Mutations of a nanobody modelled against a fungal kinesin light chain

An arginine on one helix was the most distinctive residue of the site, surrounded by aromatic and polar side chains from the starting nanobody. The target was a kinesin light chain from leotiomyceta, possibly a single domain of it. All structures were computed models, and all binding outcomes were predictions drawn from them rather than measurements.

Target sequence: METRKKKLGVDHPDTLLSMNNLACTWEEQGKVAEALCLQTECVRRCQHVFKPDHPHFRTILATLEKWEAEHPDVNIALRLENVSLKPGGV

Starting nanobody: QVQLQESGGGLVQAGGSLRLSCAVSGISFLRVKMYWYRQAPGKQRELVAIILSSGTTDYADSAKGRFTISRDNTKNTVYLQMDNLKPEDTAVYYCNAEIYGEDYWGQGTQVTVSS

The predicted pose of the binder on its target:
Amino acid sequence: METRKKKLGVDHPDTLLSMNNLACTWEEQGKVAEALCLQTECVRRCQHVFKPDHPHFRTILATLEKWEAEHPDVNIALRLENVSLKPGGV
Amino acid sequence: QVQLQESGGGLVQAGGSLRLSCAVSGISFLRVKMYWYRQAPGKQRELVAIILSSGTTDYADSAKGRFTISRDNTKNTVYLQMDNLKPEDTAVYYCNAEIYGEDYWGQGTQVTVSS
Repeated sequence: METRKKKLGVDHPDTLLSMNNLACTWEEQGKVAEALCLQTECVRRCQHVFKPDHPHFRTILATLEKWEAEHPDVNIALRLENVSLKPGGV
Repeated sequence: QVQLQESGGGLVQAGGSLRLSCAVSGISFLRVKMYWYRQAPGKQRELVAIILSSGTTDYADSAKGRFTISRDNTKNTVYLQMDNLKPEDTAVYYCNAEIYGEDYWGQGTQVTVSS
């Protein structure tokens, strides 16, 4: 129930493409931490909407990987700030 | 099913070295980002080292100059070489895999550094 009601608009392909476009705009503006955070969430949601080999998903993922390679210090800072990454990390 | 299996922990005297290993299965290792975390008794889990799918690495300040993360894509394994160990490095060390924004954790391996 909850998943269907709340996630249809959030996980719609058009919403995910808009998230990617916004993240790209932020990266162009030098807002790298914000872009990485948004693009990571975009990738996380895309895996539930697209098959792994879908061209849009592959492009969105490649963009995230490129930015992470370019900004490893920002990636580490984001991991430190995001203590809610918790598969067992209570 | 994703599995991460740490090994190589143990008891070592201060100034000594250990090499931790993390074998990964059930996911595409070439796309995975790998991390080492540690958790000392009574403390929060903290990031130690990162290796991205491209091979790019970075380290927490406490690890710089002493620890080296590496990956072997033919063995689907990530390593943490820890040199010049200090008692304050005593902790359970966890490997962590991230792919598609999802995190997977190993069970941890104990490292104990005696003075």

Residues were numbered sequentially along each chain, without an antibody numbering scheme. That arginine, target Arg79, lay against binder Tyr35, formed hydrogen bonds with binder Tyr37 and Asn96, and made salt bridges with binder Glu98 and Asp103. Each variant was built on the baseline, the best design up to that point, and compared with it.

Introduced into the baseline, the CDR1 mutations p.Ser28Thr + p.Phe29Ser produced no net change in predicted binding. Neither position touched the target consistently before or after, which probably explained why even the loss of an aromatic ring was tolerated. The starting design remained the baseline.

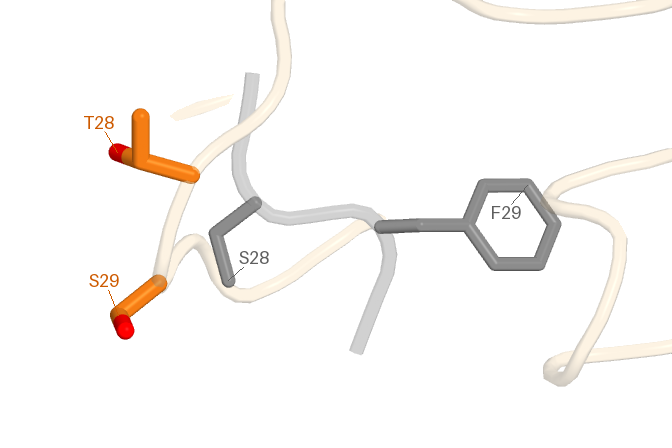
Close-up of p.Ser28Thr + p.Phe29Ser, with old side chains in gray and new ones in orange; target residues, blue elsewhere, are too distant to be drawn. Only one of the repeated predictions is pictured each time, with dashes for its possible hydrogen bonds; the text follows the consensus of the predictions, so the two can differ.

The p.Tyr35Phe variant was expected to bind about as well as the baseline. Both rings at this CDR1 position lay against target Arg79, and binder Tyr37 gained a contact with target Val83. An aromatic face can accommodate arginine without a hydroxyl, which appeared dispensable here. The mutation was not retained.

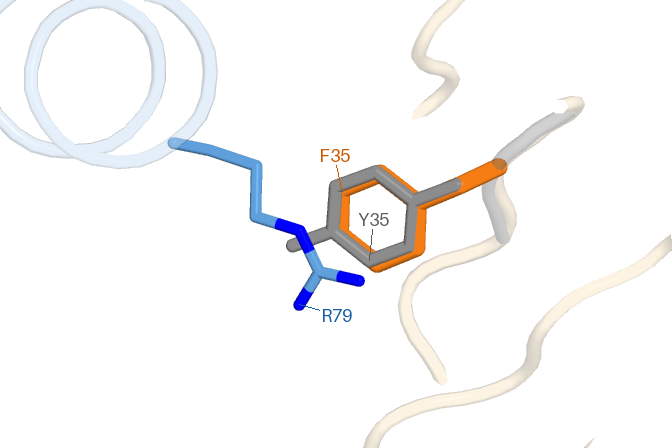
Close-up of p.Tyr35Phe with target Arg79.

The predicted outcome of p.Arg31His was a gain in binding. The original CDR1 arginine had placed its positive charge near target Arg58. Histidine, shorter and mostly neutral, instead rested against target Leu61 and Glu65 and formed a hydrogen bond with the latter. Relief of repulsion and the new contacts may both have helped, and this variant became the baseline.

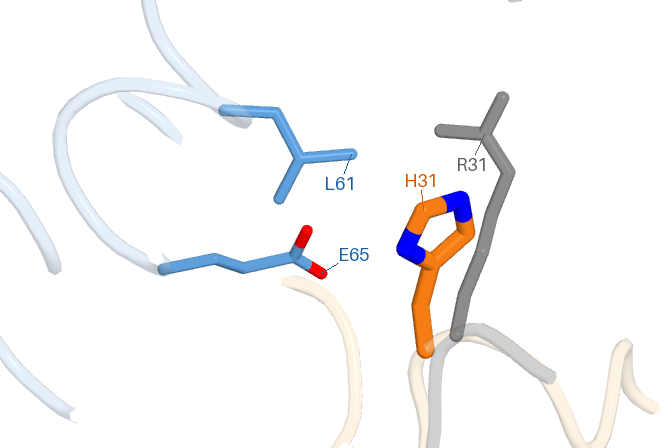
Close-up of p.Arg31His with target Leu61 and Glu65.

Carrying p.Tyr100His, the binder was predicted to attach less firmly. The CDR3 tyrosine had covered target Val43, Gln47, Phe57 and Leu61. Histidine made a hydrogen bond to Gln47 through its backbone but no longer reached Phe57, suggesting that a smaller, more polar ring suited this largely hydrophobic patch less well. Tyrosine was kept.

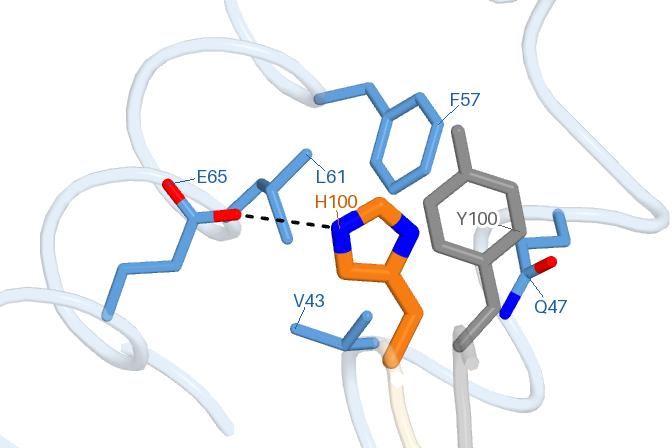
Close-up of p.Tyr100His with target Val43, Gln47, Phe57 and Leu61.

When p.Leu52Arg + p.Asp58Asn entered CDR2 of the baseline, modelled binding improved. Leucine had only rested on target Glu68, whereas arginine formed a salt bridge with it, hydrogen-bonded to its backbone and to target Asn75, and lay along target Glu65 and Ala69. Binder position 58 lost its charge and moved its contact from target Ile76 to Pro72.

The whole pose also shifted. Binder His31 left target Glu65 to lie against target Pro52 and Phe57, forming a hydrogen bond with the Pro52 backbone, and binder Lys33 stopped packing against target Glu68 while keeping their salt bridge. Both mutations made the binder more positive opposite an acidic helix, a plausible advantage, although this comparison could not divide the credit. Both were carried forward.

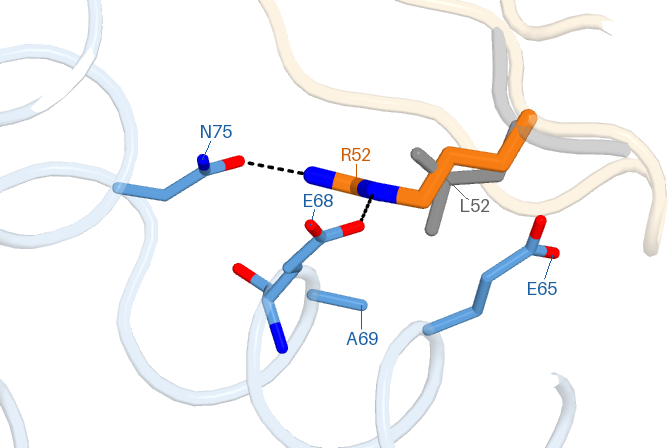
Close-up of p.Leu52Arg with target Glu65, Glu68, Ala69 and Asn75, the old binder superposed on the new pose.

The p.Ile50Val + p.Asp103Asn variant was expected to bind far less tightly than the baseline, and it yielded no reliable pose. Ile50 in CDR2 had grazed target Asn75 and Ile76, while Asp103 in CDR3 had formed a salt bridge with target Arg79. Neutralising that aspartate offered a chemical explanation, but shortening the isoleucine could also have contributed. Neither change was kept.

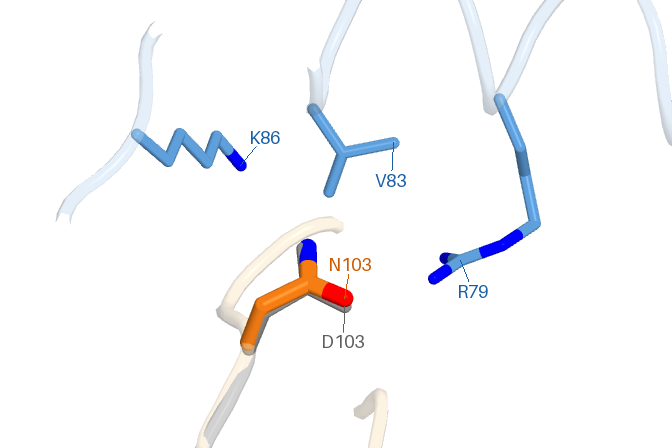
Close-up of p.Asp103Asn with target Arg79, Val83 and Lys86, the variant superposed on the earlier pose.

The computed outcome of p.Lys33Phe + p.Ile50Gln was a large loss of binding, with no dependable placement on the target. Lys33 in CDR1 had lain against target Glu65 and paired with target Glu68, a charge pairing unavailable to phenylalanine. Glutamine simultaneously put a polar group beside target Ile76. The two effects could not be separated, and the baseline stood.

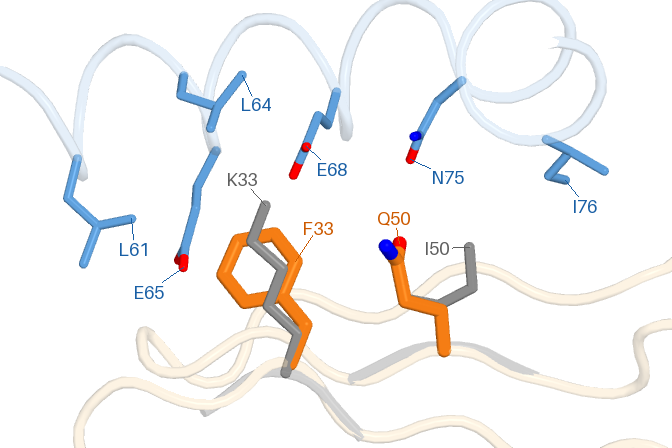
Close-up of p.Lys33Phe + p.Ile50Gln with target Glu65, Glu68, Asn75 and Ile76, the variant superposed on the earlier pose.

With p.Leu30Glu + p.Tyr100Asn, the binder was predicted to attach much less firmly, and its position became uncertain. Leu30 in CDR1 had rested on target Pro52, and Tyr100 on target Val43, Arg44, Gln47 and Phe57. Both mutations replaced hydrophobic surface with polar groups, so either might have been responsible. The pair was discarded.

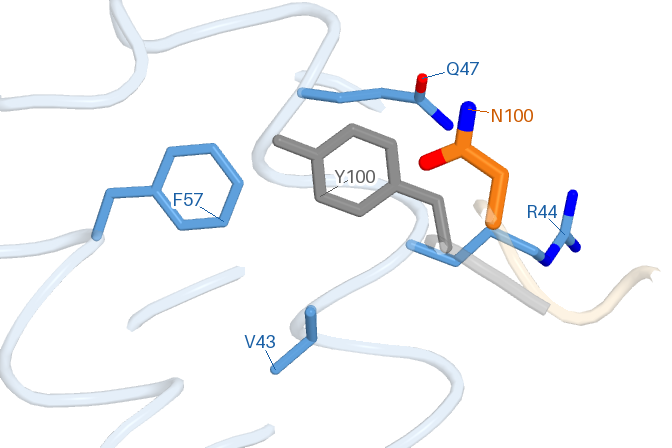
Close-up of p.Tyr100Asn with target Val43, Arg44, Gln47 and Phe57, the variant superposed on the earlier pose.

Introduced into the baseline, p.Tyr100Phe produced a large loss in predicted binding. Phenylalanine still contacted target Val43, Gln47 and Phe57 but missed Arg44. No hydrogen bond had been seen from the tyrosine hydroxyl, so the contacts did not fully explain the size of the effect. Tyrosine was again retained.

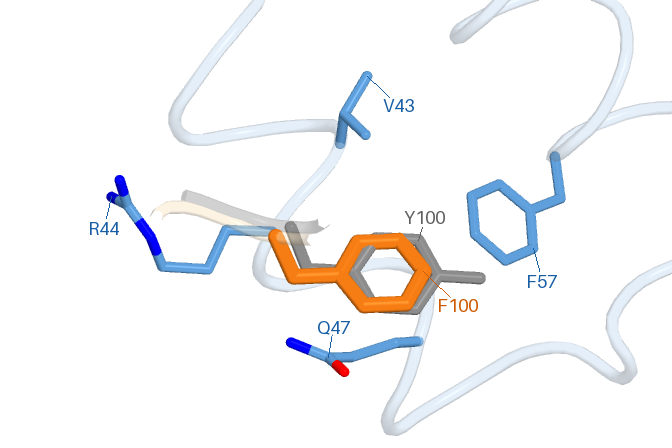
Close-up of p.Tyr100Phe with target Val43, Arg44, Gln47 and Phe57.

The p.His31Gly variant was expected to bind less tightly than the baseline. Histidine had fitted against target Pro52, Phe57 and Leu61 and hydrogen-bonded to the Pro52 backbone, whereas glycine merely brushed Leu61. Target Arg44 gained a hydrogen bond from the backbone of binder Gly101 but lost its contact with binder Tyr100. Emptying the space beside Pro52 was the likely cost, and histidine stayed.

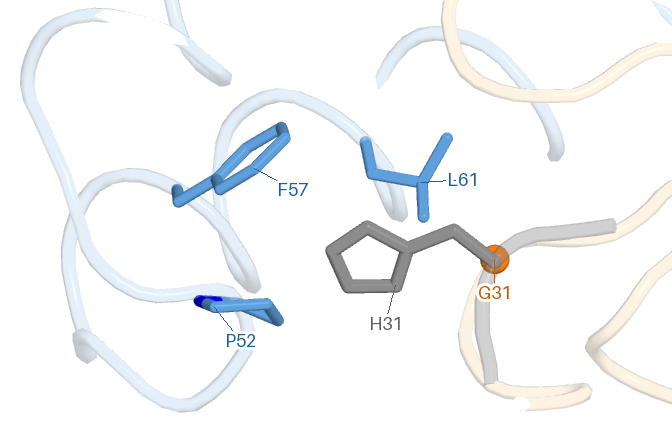
Close-up of p.His31Gly with target Pro52, Phe57 and Leu61.

The predicted outcome of the reversion p.Asn58Asp was a large loss of binding, and no convincing pose emerged. Asparagine had lain against target Pro72, near target Glu68. Aspartate has almost the same shape, which pointed to its negative charge as the problem, even though it had been accommodated in the earlier pose with binder Leu52. The result also showed that p.Leu52Arg alone could not account for the earlier predicted gain. Asparagine remained in the baseline.

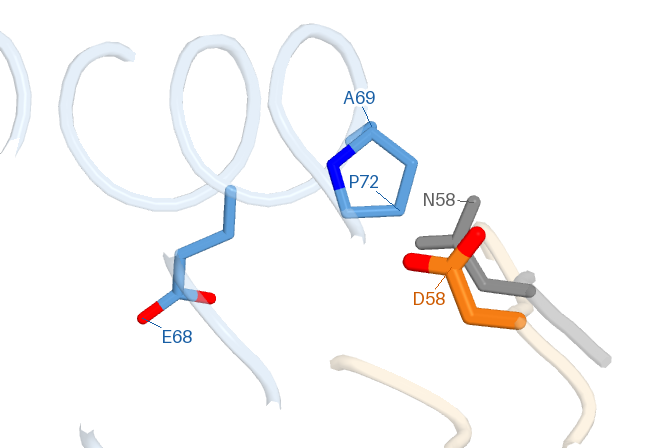
Close-up of p.Asn58Asp with target Glu68, Ala69 and Pro72.

Carrying p.Gly101Asp, the binder was predicted to attach with about equal firmness. The CDR3 glycine had scarcely reached target Arg44. Aspartate packed against it without forming a salt bridge, while binder Tyr100 lost its own contact with that arginine. One contact seemed simply to have replaced another, and the mutation was not adopted.

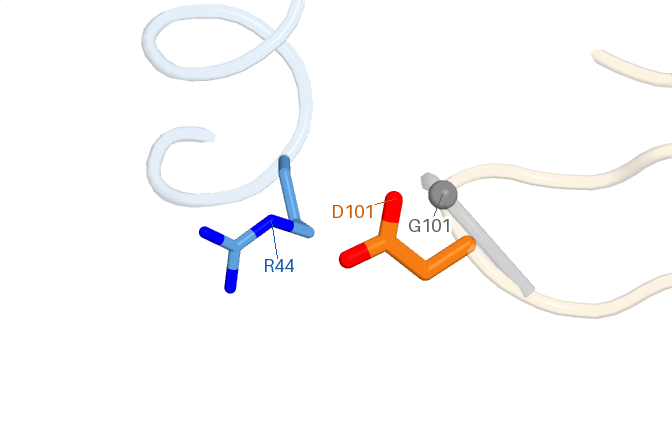
Close-up of p.Gly101Asp with target Arg44.

Reintroducing arginine into the baseline through p.His31Arg weakened modelled binding. The contacts with target Pro52, Phe57 and Leu61 disappeared, and a positive charge again approached target Arg58. Binder Tyr37 and Leu47 gained contacts with target Leu80 and Arg79, respectively, but binder Tyr100 lost target Arg44. Arginine thus appeared a poor match in both backgrounds, and histidine was kept.

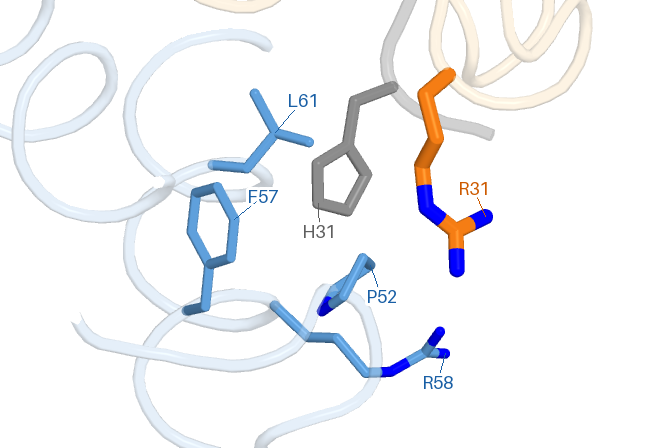
Close-up of p.His31Arg with target Pro52, Phe57, Arg58 and Leu61.

The p.Ile50Gly variant was expected to bind far less tightly, and it could not be placed with confidence. The light contact of isoleucine with target Asn75 and Ile76 did not explain so large an effect. The side chain may instead have supported neighbouring binder residues, or glycine may have loosened the strand leading into CDR2. The baseline was unchanged.

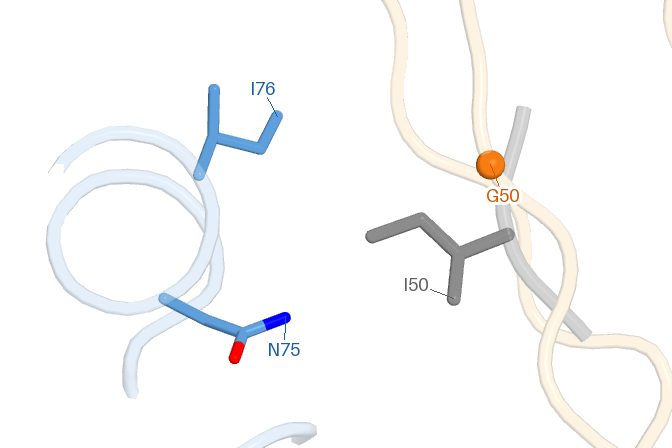
Close-up of p.Ile50Gly with target Asn75 and Ile76.

The computed outcome of p.His31Thr was a loss of binding. Threonine preserved the packing against target Pro52, Phe57 and Leu61, but not the hydrogen bond to the Pro52 backbone. The backbone of binder Leu30 gained a hydrogen bond to target Arg58, while binder Lys33, Arg52 and Tyr100 lost interactions with target Glu65, Asn75 and Phe57, respectively. Histidine, which was retained, seemed to offer a combination of fit and hydrogen bonding that none of the alternatives matched.

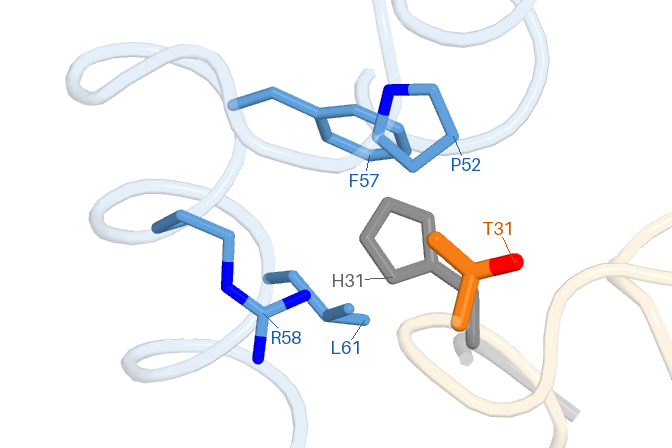
Close-up of p.His31Thr with target Pro52, Phe57, Arg58 and Leu61.

With p.Asn58Ser, the binder was predicted to attach more firmly. Asparagine had pressed against target Pro72, whereas serine only skimmed target Glu68, Ala69 and Pro72. Meanwhile Leu47, in the binder framework, gained contacts with target Arg79 and Leu80. A smaller neutral side chain may have let the framework settle closer without bringing a negative charge near Glu68. This variant became the baseline.

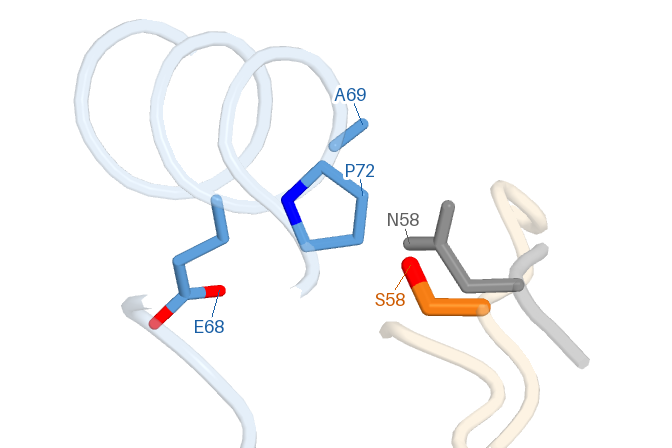
Close-up of p.Asn58Ser with target Glu68, Ala69 and Pro72.

Introduced into the baseline, p.Lys33Tyr + p.Arg52Leu produced a large loss in predicted binding. Both salt bridges to target Glu68 disappeared and the pose shifted. Tyrosine hydrogen-bonded to target Glu68 and Asn75 and lay against target Arg79, while leucine moved onto target Asn75 and Ile76. Binder Tyr35, Leu47 and Ile50 picked up target Lys86, Val83 and Leu80, respectively, but binder His31 lost target Pro52 and Phe57. The new contacts apparently could not replace the old, and both mutations were dropped.

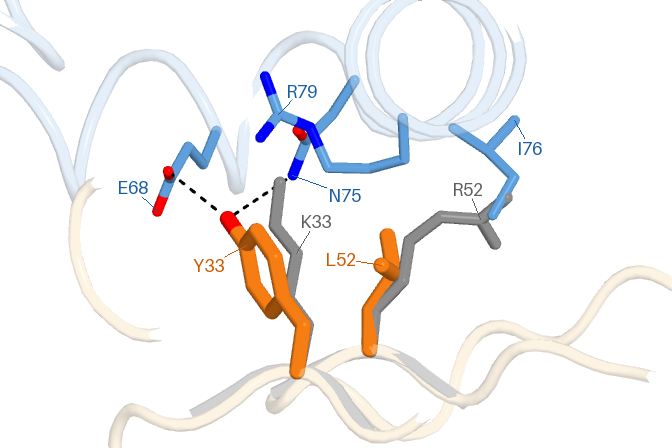
Close-up of p.Lys33Tyr + p.Arg52Leu with target Glu68, Asn75, Ile76 and Arg79, the old binder superposed on the new pose.

The single p.Lys33Tyr variant was expected to bind far less tightly than the baseline, and no trustworthy pose was obtained. Binder Arg52 was therefore insufficient to compensate for this mutation. A slender, positive lysine probably suited the space beside target Glu65 and Glu68 better than a bulky neutral ring, and it was kept.

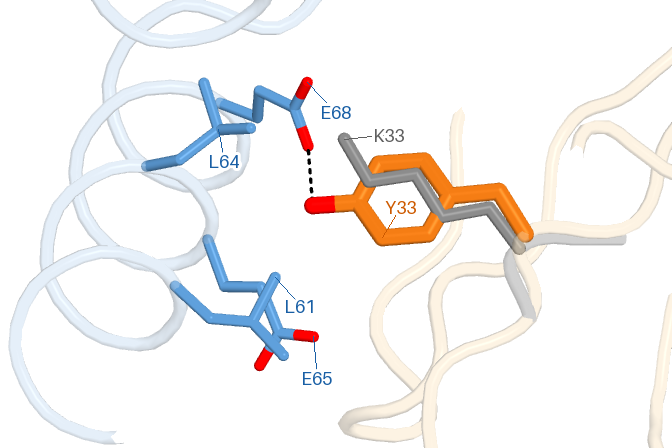
Close-up of p.Lys33Tyr with target Leu61, Leu64, Glu65 and Glu68.

The predicted outcome of p.Lys33Tyr + p.Ser58Asn was a large loss of binding, again without a well-defined pose. The variant removed the lysine that paired with target Glu68 and restored asparagine near target Pro72. Each change had been unfavourable in a separate comparison, and the tyrosine was probably the larger liability. Neither was adopted.

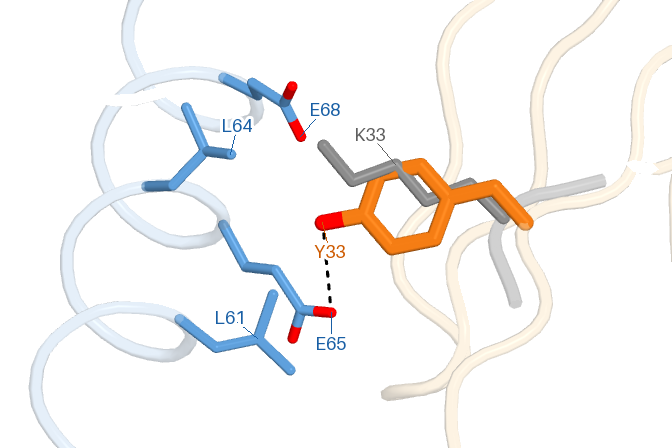
Close-up of p.Lys33Tyr with target Leu61, Leu64, Glu65 and Glu68.

The best design overall differed from the start by p.Arg31His + p.Leu52Arg + p.Asp58Ser. It was predicted to bind far better than the starting nanobody, although its modelled interface was only moderately confident.

Final nanobody: QVQLQESGGGLVQAGGSLRLSCAVSGISFLHVKMYWYRQAPGKQRELVAIIRSSGTTSYADSAKGRFTISRDNTKNTVYLQMDNLKPEDTAVYYCNAEIYGEDYWGQGTQVTVSS

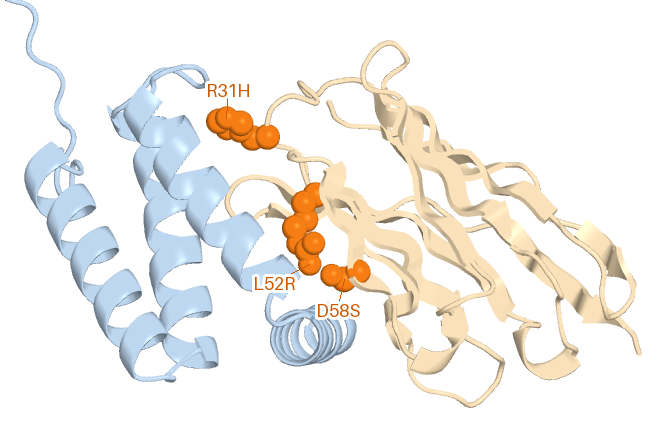
The final complex, with the target in pale blue, the binder in pale orange and side chains that differ from the start as orange spheres.

At the acidic patch of target Glu65 and Glu68, the predictions favoured positive and hydrogen-bonding partners. Binder Lys33 and Arg52 both paired with Glu68, and binder Ser53 and Ser54 formed hydrogen bonds with Glu65. Nearby, binder position 58 did best when small and neutral. Around target Pro52, Phe57 and Leu61, histidine was preferred at binder position 31, and the adjoining surface of target Val43, Arg44 and Gln47 favoured tyrosine at position 100, even over phenylalanine.

Target Arg79 was held by an aromatic ring at binder position 35, either tyrosine or phenylalanine, and by polar partners at 37, 96 and 103, the last also pairing with target Lys86. Binder Leu47 and Trp105 covered the neighbouring hydrophobic residues. The individual importance of these other partners was not established, whereas binder positions 28, 29 and 101 tolerated the changes tried. Overall, the predictions favoured keeping isoleucine at binder position 50 and avoiding arginine at 31, an aromatic ring at 33, aspartate at 58 in the final pose, and any of the tested replacements for Tyr100.